A binder for this site on the ribosomal subunit interface protein of Candidatus Harrisonbacteria had to reconcile two kinds of chemistry. Exposed aromatic and aliphatic side chains offered surface to bury, but beside them lay loops rich in lysine and aspartate, whose charges and backbone groups are costly to take out of water without a polar partner.

Target sequence: MKINIKTKNFDLTPIIKEYVEEKIGSLSKLVEKYGDVIVDVEASKPSMHHNKGDKVFYAEANLDLPNKLLRAENSDFDIYVAINGVKDKLRQEILKYKDQQSDH

The starting design was a helical minibinder of 84 residues: NEKDVEVTKEDLKDFKELVKLFKKAEKGSKKAAKKILKKVRKLEKKGMSLRQIYRNVLKAFGGDRDKLANFSLAVGELRMKAAQ

Structure prediction before any mutation:
Amino acid sequence: MKINIKTKNFDLTPIIKEYVEEKIGSLSKLVEKYGDVIVDVEASKPSMHHNKGDKVFYAEANLDLPNKLLRAENSDFDIYVAINGVKDKLRQEILKYKDQQSDH
Amino acid sequence: NEKDVEVTKEDLKDFKELVKLFKKAEKGSKKAAKKILKKVRKLEKKGMSLRQIYRNVLKAFGGDRDKLANFSLAVGELRMKAAQ
Repeated sequence: MKINIKTKNFDLTPIIKEYVEEKIGSLSKLVEKYGDVIVDVEASKPSMHHNKGDKVFYAEANLDLPNKLLRAENSDFDIYVAINGVKDKLRQEILKYKDQQSDH
Repeated sequence: NEKDVEVTKEDLKDFKELVKLFKKAEKGSKKAAKKILKKVRKLEKKGMSLRQIYRNVLKAFGGDRDKLANFSLAVGELRMKAAQ
């Protein structure tokens, strides 16, 4: 799994980079049979039109799998919580994708 | 389950103190940074979620989202370093 990381309006520190790599990288075993897949992660501060009430940070991940692009997004006051929520949602999207392929 | 707990008068004082401590921590005070982490943990031990803590700290910042964002980045970094 190759993880590309972008941030908007705040610095990508080594601690945040390592956290993204740990959390998103934890999904690599679920998709290892698809080869060296690419995931694009973006995190931003602030999102003026996509914040619901008092949440500040936005994160998203786009995972490129055979015949489908899987997408997850999450917002939170805390960038680490936002990233972890993206990981959880992306895991659910991967499991759904794998179930759809096993129906044959 | 997402659940808000009752905010006491002591808690309201804690939120105001967090704002004061953050101002000192921005100026380089490592002592203030340690007190921030301790006070956030105190509020969590009372059953308050991190989301509820940040919502109330936002109010203590007068609704200033940029100040809250900088505060939450600092708290997150402190928590990550303490876990190492």

Its third helix lay against target Asp76, Phe77 and Asp78, while its fourth ran from the target loop around Asp54, past Phe57, to Ile15. Each round tested substitutions in the current lead, meaning the best design up to that point. All structures and binding effects described here were computed, and only experiments could confirm them.

## Round 1: Arg55 and Ala69

The first variant had glutamine in place of Arg55 and phenylalanine in place of Ala69. The arginine had grazed target Asp54 and Phe77, and the alanine had rested on target Lys45 and Phe57. The pair was computed to be unfavorable, and no reliable binding pose emerged. A bulky ring may not have fitted the alanine's space, although either substitution could have been responsible.

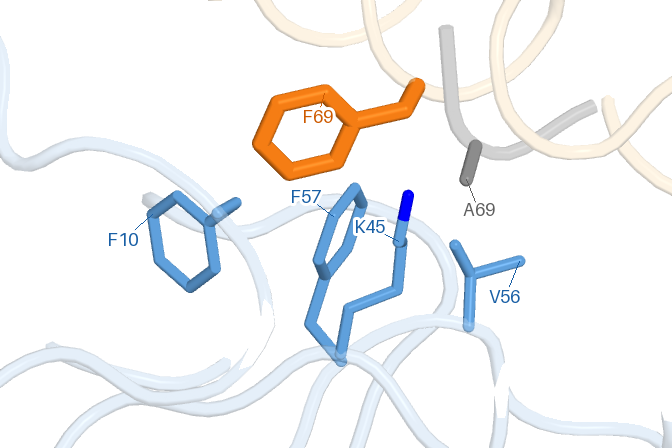
Phenylalanine in place of Ala69, with the old side chain gray, the new one orange, and target Phe10, Lys45, Val56 and Phe57 blue. Each close-up shows one of several predicted models, with close polar atoms joined by dashes; the text follows the consensus of the predictions, so the two can differ.

## Round 2: Arg65

Glutamine was tried in place of Arg65, which had leaned on target Asp54 and hydrogen-bonded to its backbone. The computed effect was neutral, so the starting design remained the current lead. Glutamine touched target Met48 and bonded to the backbone of target Gly53, apparently trading one loop contact for a comparable one.

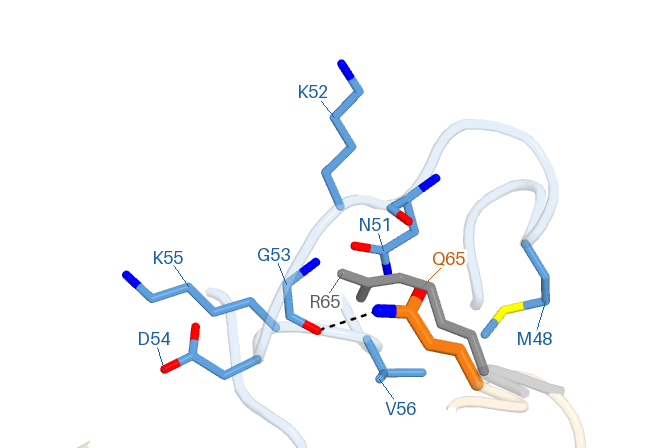
Glutamine in place of Arg65, near target Met48, Gly53 and Asp54.

## Round 3: Tyr54 and Arg55

Alanine in place of Tyr54 came with lysine in place of Arg55. The tyrosine had covered target Phe77 and Asp78, hydrogen-bonding to the latter, while the arginine had brushed target Asp54 and Phe77. These substitutions were expected to hurt, and the binder's placement became uncertain. Losing the tyrosine ring was a plausible cause, but it was not tested alone.

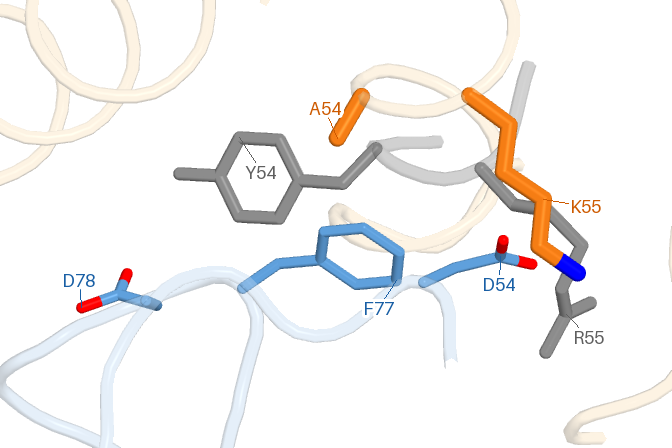
Alanine in place of Tyr54 and lysine in place of Arg55, with target Asp54, Phe77 and Asp78.

## Round 4: Leu50 and Arg65

Valine went in place of both Leu50, which had only just reached target Asp78, and Arg65, the partner of target Asp54. Predicted binding was essentially unchanged, and neither valine was kept. Binder Val50 made no lasting contact, Val65 met target Pro46, and binder Tyr54 let go of target Asp78. The new nonpolar contact may have offset the lost hydrogen bonds.

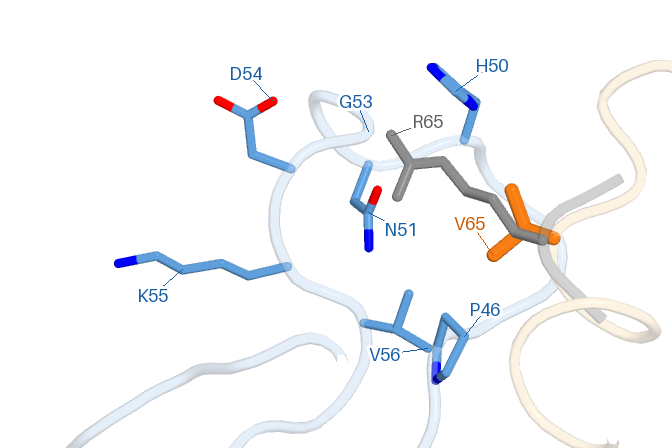
Valine in place of Arg65, near target Pro46, Asp54 and Val56.

## Round 5: Leu73

Arginine was introduced in place of Leu73, which had nestled against target Phe57 and Ile79. This was computed to be strongly unfavorable. No dependable pose was found, probably because a charged group was poorly accommodated between hydrophobic side chains.

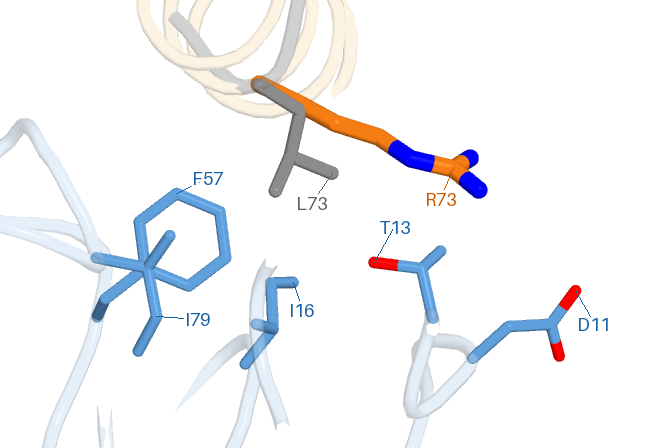
Arginine in place of Leu73, overlaid on the earlier pose, with target Ile16, Phe57 and Ile79.

## Round 6: Tyr54 and Arg65

This round put arginine in place of Tyr54 and leucine in place of Arg65. The tyrosine had engaged target Phe77 and Asp78, and the original arginine target Asp54. The combination was expected to hurt badly, and the complex could not be modelled with confidence. Since position 65 had already tolerated two replacements, suspicion fell mainly on the loss of tyrosine.

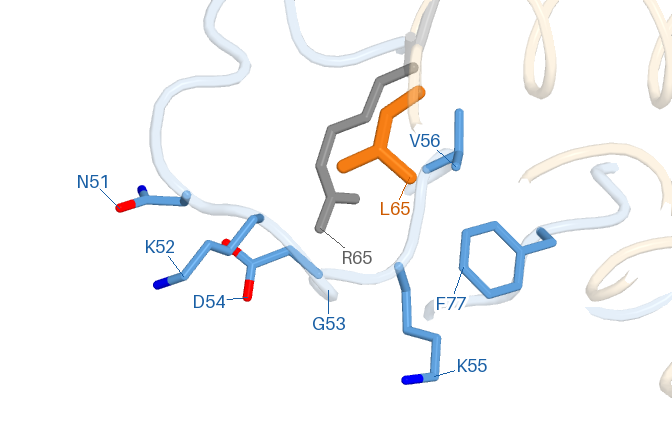
Leucine in place of Arg65, beside the target stretch from Asn51 to Val56.

## Round 7: Leu58 and Gly63

Histidine in place of Leu58 was paired with asparagine in place of Gly63. The leucine had touched target Asp54, whereas the glycine sat in a binder loop without a steady partner. The result was computed to be favorable and became the current lead.

Histidine met target Gly53, while asparagine made no consistent contact. Elsewhere, binder Leu50, Arg65 and Leu68 gained contacts with target Phe77, Val56 and Asp54, respectively. Binder Arg65 now bonded to the target backbone at Gly53 and Lys55 instead of Asp54, and binder Tyr54 released target Asp78. The benefit may have come from this broad resettling, and neither substitution could be credited alone.

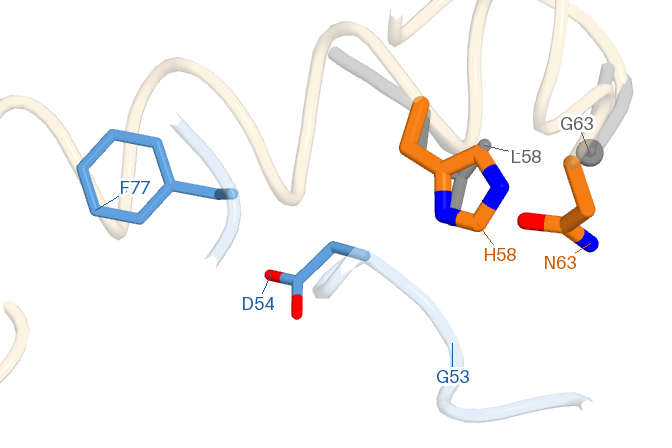
Histidine in place of Leu58 and asparagine in place of Gly63, with target Gly53, Asp54 and Phe77.

## Round 8: Arg51 and Arg65

Lysine went in place of Arg51, which had formed a salt bridge with target Asp76 and lain on Phe77. Glycine went in place of Arg65, which had held the target backbone at Gly53 and Lys55 and touched Val56. Together they were computed to be highly unfavorable. Lysine kept the ring contact but lost the salt bridge, and glycine only skimmed target Asn51 and Lys55. Two polar anchors appeared to have gone at once.

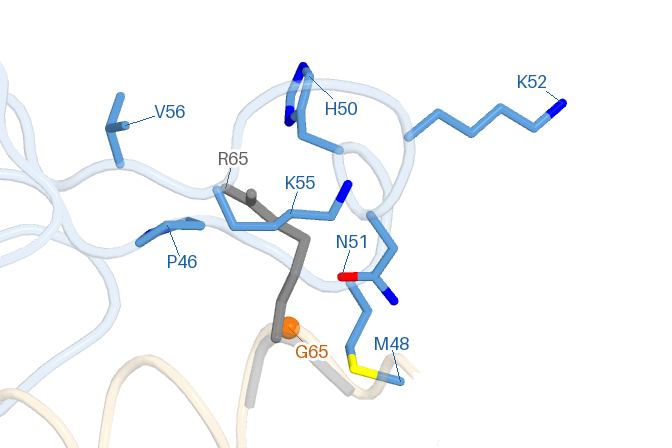
Glycine in place of Arg65, near target Asn51, Lys55 and Val56.

## Round 9: Arg55

The sole substitution was lysine in place of Arg55, which in the current lead formed a salt bridge with target Asp54. It was expected to hurt. Lysine lay against target Asp54 and Phe77 without forming that bridge. Positive charge alone seemed insufficient, perhaps because arginine's longer reach and flat guanidinium group mattered.

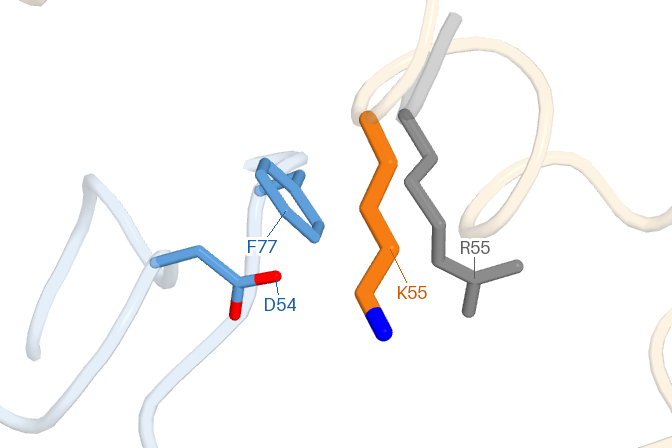
Lysine in place of Arg55, with target Asp54 and Phe77.

## Round 10: Arg65 and Met80

Glutamate in place of Arg65 accompanied phenylalanine in place of Met80. The arginine had bonded to the target backbone at Gly53 and Lys55, and the methionine had sat among target Ile15, Tyr19 and Tyr80. The computed effect was very unfavorable.

Glutamate made only glancing loop contacts. Phenylalanine kept target Ile15 and Tyr19 but exchanged Tyr80 for Glu18 and Glu22. Both could have contributed, as a carboxylate cannot donate arginine's hydrogen bonds and a rigid ring adapts less readily than methionine.

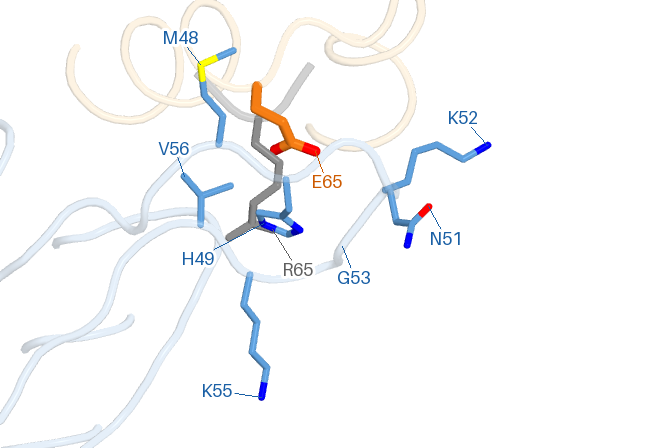
Glutamate in place of Arg65, near target His49, Asn51, Lys52 and Gly53.

## Round 11: Tyr54 and Leu68

Next came phenylalanine in place of Tyr54, then resting on target Phe77, and methionine in place of Leu68, then touching target Asp54 and Val56. Although chemically conservative, the pair was expected to hurt considerably, and it gave no trustworthy pose. The missing hydroxyl or methionine's flexibility might have mattered, but the contacts did not settle the cause.

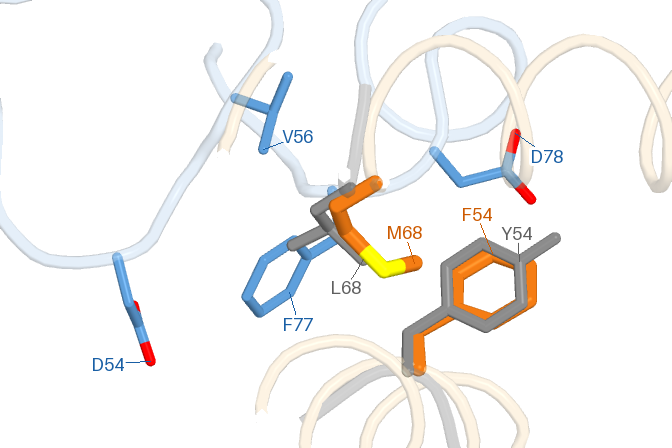
Phenylalanine in place of Tyr54 and methionine in place of Leu68, with target Asp54, Val56, Phe77 and Asp78.

## Round 12: Leu73

Asparagine was tested in place of Leu73, whose target neighbors were now Phe10, Phe57 and Ile79. It was computed to be strongly unfavorable, leaving the pose unresolved. Asparagine is close to leucine in size but polar, so this result and the earlier arginine both suggested a need for hydrophobicity here.

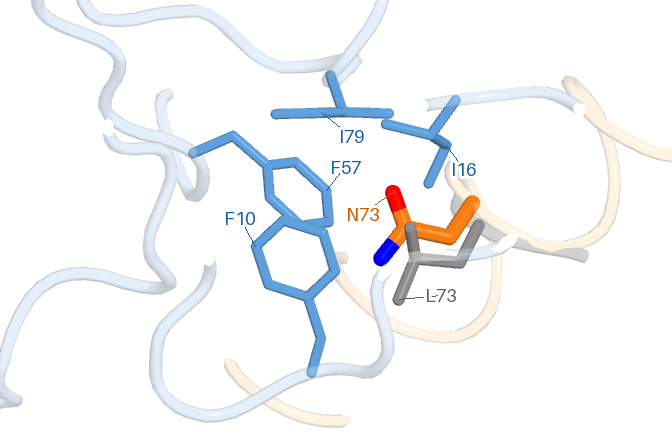
Asparagine in place of Leu73, overlaid on the earlier pose, with target Phe10, Ile16, Phe57 and Ile79.

## Round 13: Arg51 and Glu77

This variant carried methionine in place of Arg51 and aspartate in place of Glu77. The arginine had engaged target Asp76 and Phe77, and the glutamate had leaned on target Ile15. The changes were expected to hurt severely, and no convincing complex was obtained. Methionine could not form the salt bridge, echoing round 8, though the shorter, less helix-friendly aspartate may have shared the blame.

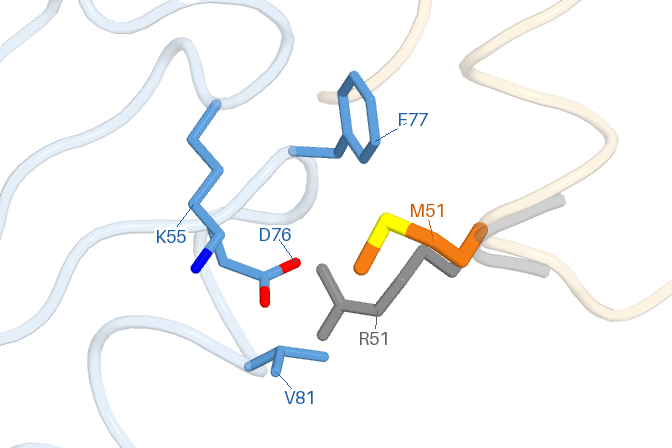
Methionine in place of Arg51, near target Lys55, Asp76, Phe77 and Val81.

## Round 14: Tyr54

Arginine in place of Tyr54 was now tried alone, replacing the ring that lay on target Phe77. The substitution was computed to be highly unfavorable, with no well-defined pose. This isolated the importance of the tyrosine and suggested that a positive charge, even with target aspartates nearby, was a poor exchange for its fit.

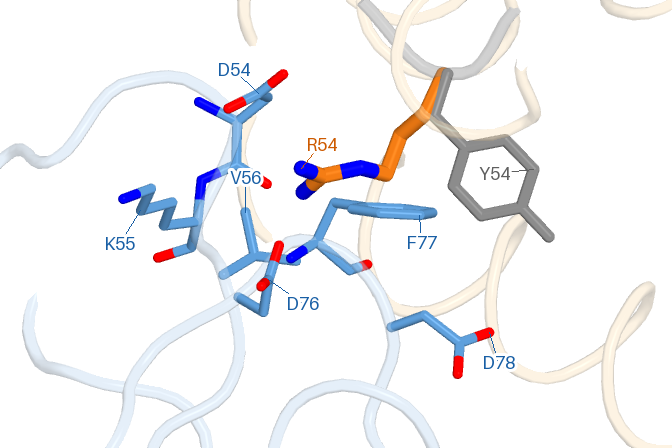
Arginine in place of Tyr54, overlaid on the earlier pose, with target Asp76, Phe77 and Asp78.

## Round 15: Leu68

Isoleucine went in place of Leu68, which had contacted target Asp54 and Val56 from the fourth helix. This was expected to help, and the variant became the current lead.

Isoleucine settled against target Phe77. Binder Tyr54 regained its packing and hydrogen bond with target Asp78, and binder Arg51 added a salt bridge to target Asp54. The binder's contacts with target Gly53 were lost, as was that between its Leu50 and target Phe77. Moving the side-chain branch nearer the backbone probably seated the binder better around that ring.

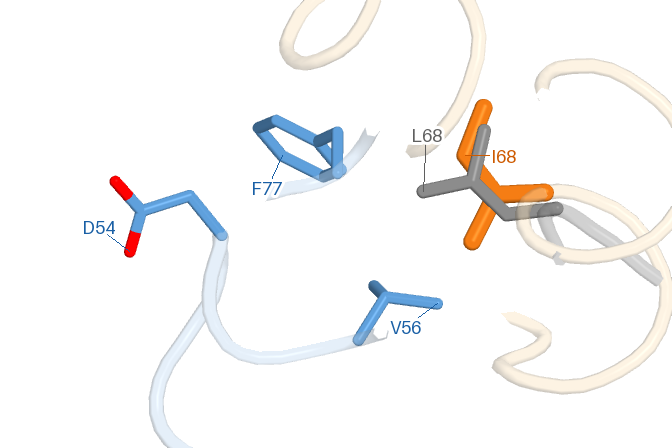
Isoleucine in place of Leu68, with target Asp54, Val56 and Phe77.

## Round 16: Arg55 and Asn70

Lysine in place of Arg55 was combined with aspartate in place of Asn70. The arginine now lay on target Phe77, and the asparagine had no regular partner. The pair was computed to be very unfavorable. Lysine scarcely reached the ring, and aspartate only brushed target Lys45. Weaker packing at position 55 may have contributed, with no new salt bridge to compensate.

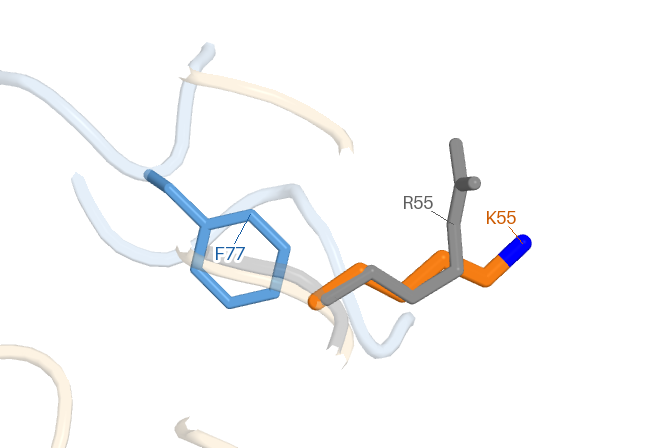
Lysine in place of Arg55, beside target Phe77.

## Round 17: Lys3 and Glu26

Valine was put in place of Lys3, in the binder's opening loop, and glutamine in place of Glu26, in its first helix. Neither original residue had steadily touched the target. The substitutions were expected to hurt greatly. Their replacements made no steady contact either, so the interface offered no explanation.

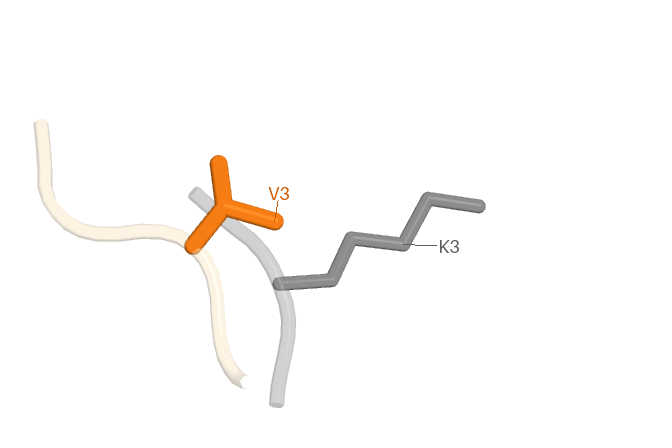
Valine in place of Lys3, with no target residue close enough to draw.

## Round 18: Arg41 and His58

Lysine in place of Arg41 came with leucine in place of His58, restoring the starting residue there. The arginine, in the second helix, had no stable target contact, while the histidine now rested on target Phe77. This pair was computed to be favorable and was carried forward as the current lead.

Lysine stayed off the interface and leucine only grazed target Phe77, but binder Arg65 gained packing against target Lys52 and recovered its bond to the backbone of target Gly53. The benefit may therefore have been indirect, and could not be assigned to either substitution.

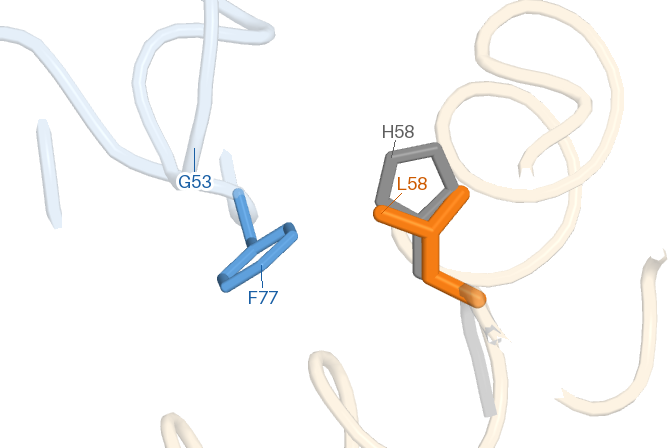
Leucine in place of His58, with target Gly53 and Phe77.

## Round 19: Leu58 and Arg65

Isoleucine went in place of Leu58, lightly touching target Phe77, and leucine in place of Arg65, bonded to the target backbone at Asn51, Gly53 and Lys55. The combination was expected to hurt substantially. Isoleucine pressed on target Phe77, and binder Ala69 and Asn70 picked up target Lys45, but the new leucine merely skimmed the loop. Losing the backbone hydrogen bonds probably outweighed those gains.

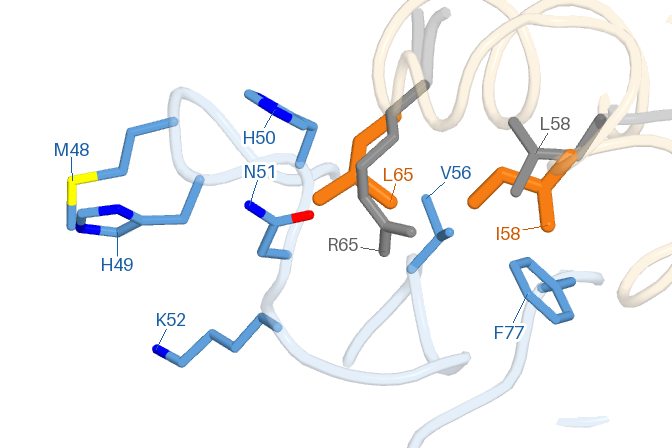
Leucine in place of Arg65 and isoleucine in place of Leu58, with target Met48, Asn51, Lys52, Val56 and Phe77.

## The resulting design

The best design overall came from round 18: NEKDVEVTKEDLKDFKELVKLFKKAEKGSKKAAKKILKKVKKLEKKGMSLRQIYRNVLKAFGNDRDKIANFSLAVGELRMKAAQ

It carried lysine in place of Arg41, asparagine in place of Gly63 and isoleucine in place of Leu68. It was predicted to bind far better than the starting design, and its interface was modelled with confidence.

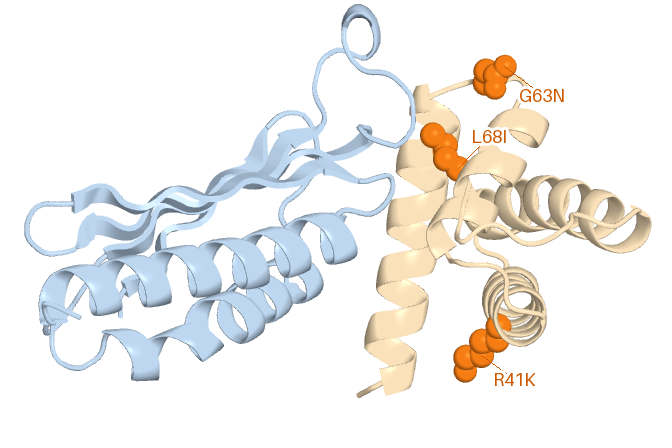
The final complex, with the target pale blue, the binder pale orange and side chains that differ from the start as orange spheres.

## What the predictions favored

The predictions favored a binder that surrounded target Phe77 and satisfied the polar groups beside it. Binder Arg51, Tyr54, Arg55 and Ile68 enclosed the ring, while Ser72 bonded to that residue's backbone. Arginine at 51 also paired with target Asp54 and Asp76, and tyrosine at 54 hydrogen-bonded to target Asp78. Single substitutions supported tyrosine over arginine at 54, arginine over lysine at 55, and isoleucine over leucine at 68.

Along the fourth helix, the models favored hydrophobic leucine at 73 against target Phe57, with small Ala69 alongside. Flexible binder Met80 covered target Ile15, Tyr19 and Tyr80, and binder Asp66 formed a salt bridge with target Lys45. Binder Arg65 was replaceable at first, but appeared valuable once it donated hydrogen bonds along the target loop, although its later replacements all came with a second substitution.

The clearest things to avoid were polar or charged residues at 73 and arginine at 54. Paired substitutions also cautioned, less directly, against bulk at 69 and against removing the arginine at 51. Neither chemical similarity nor lack of target contact guaranteed that a substitution would preserve predicted binding.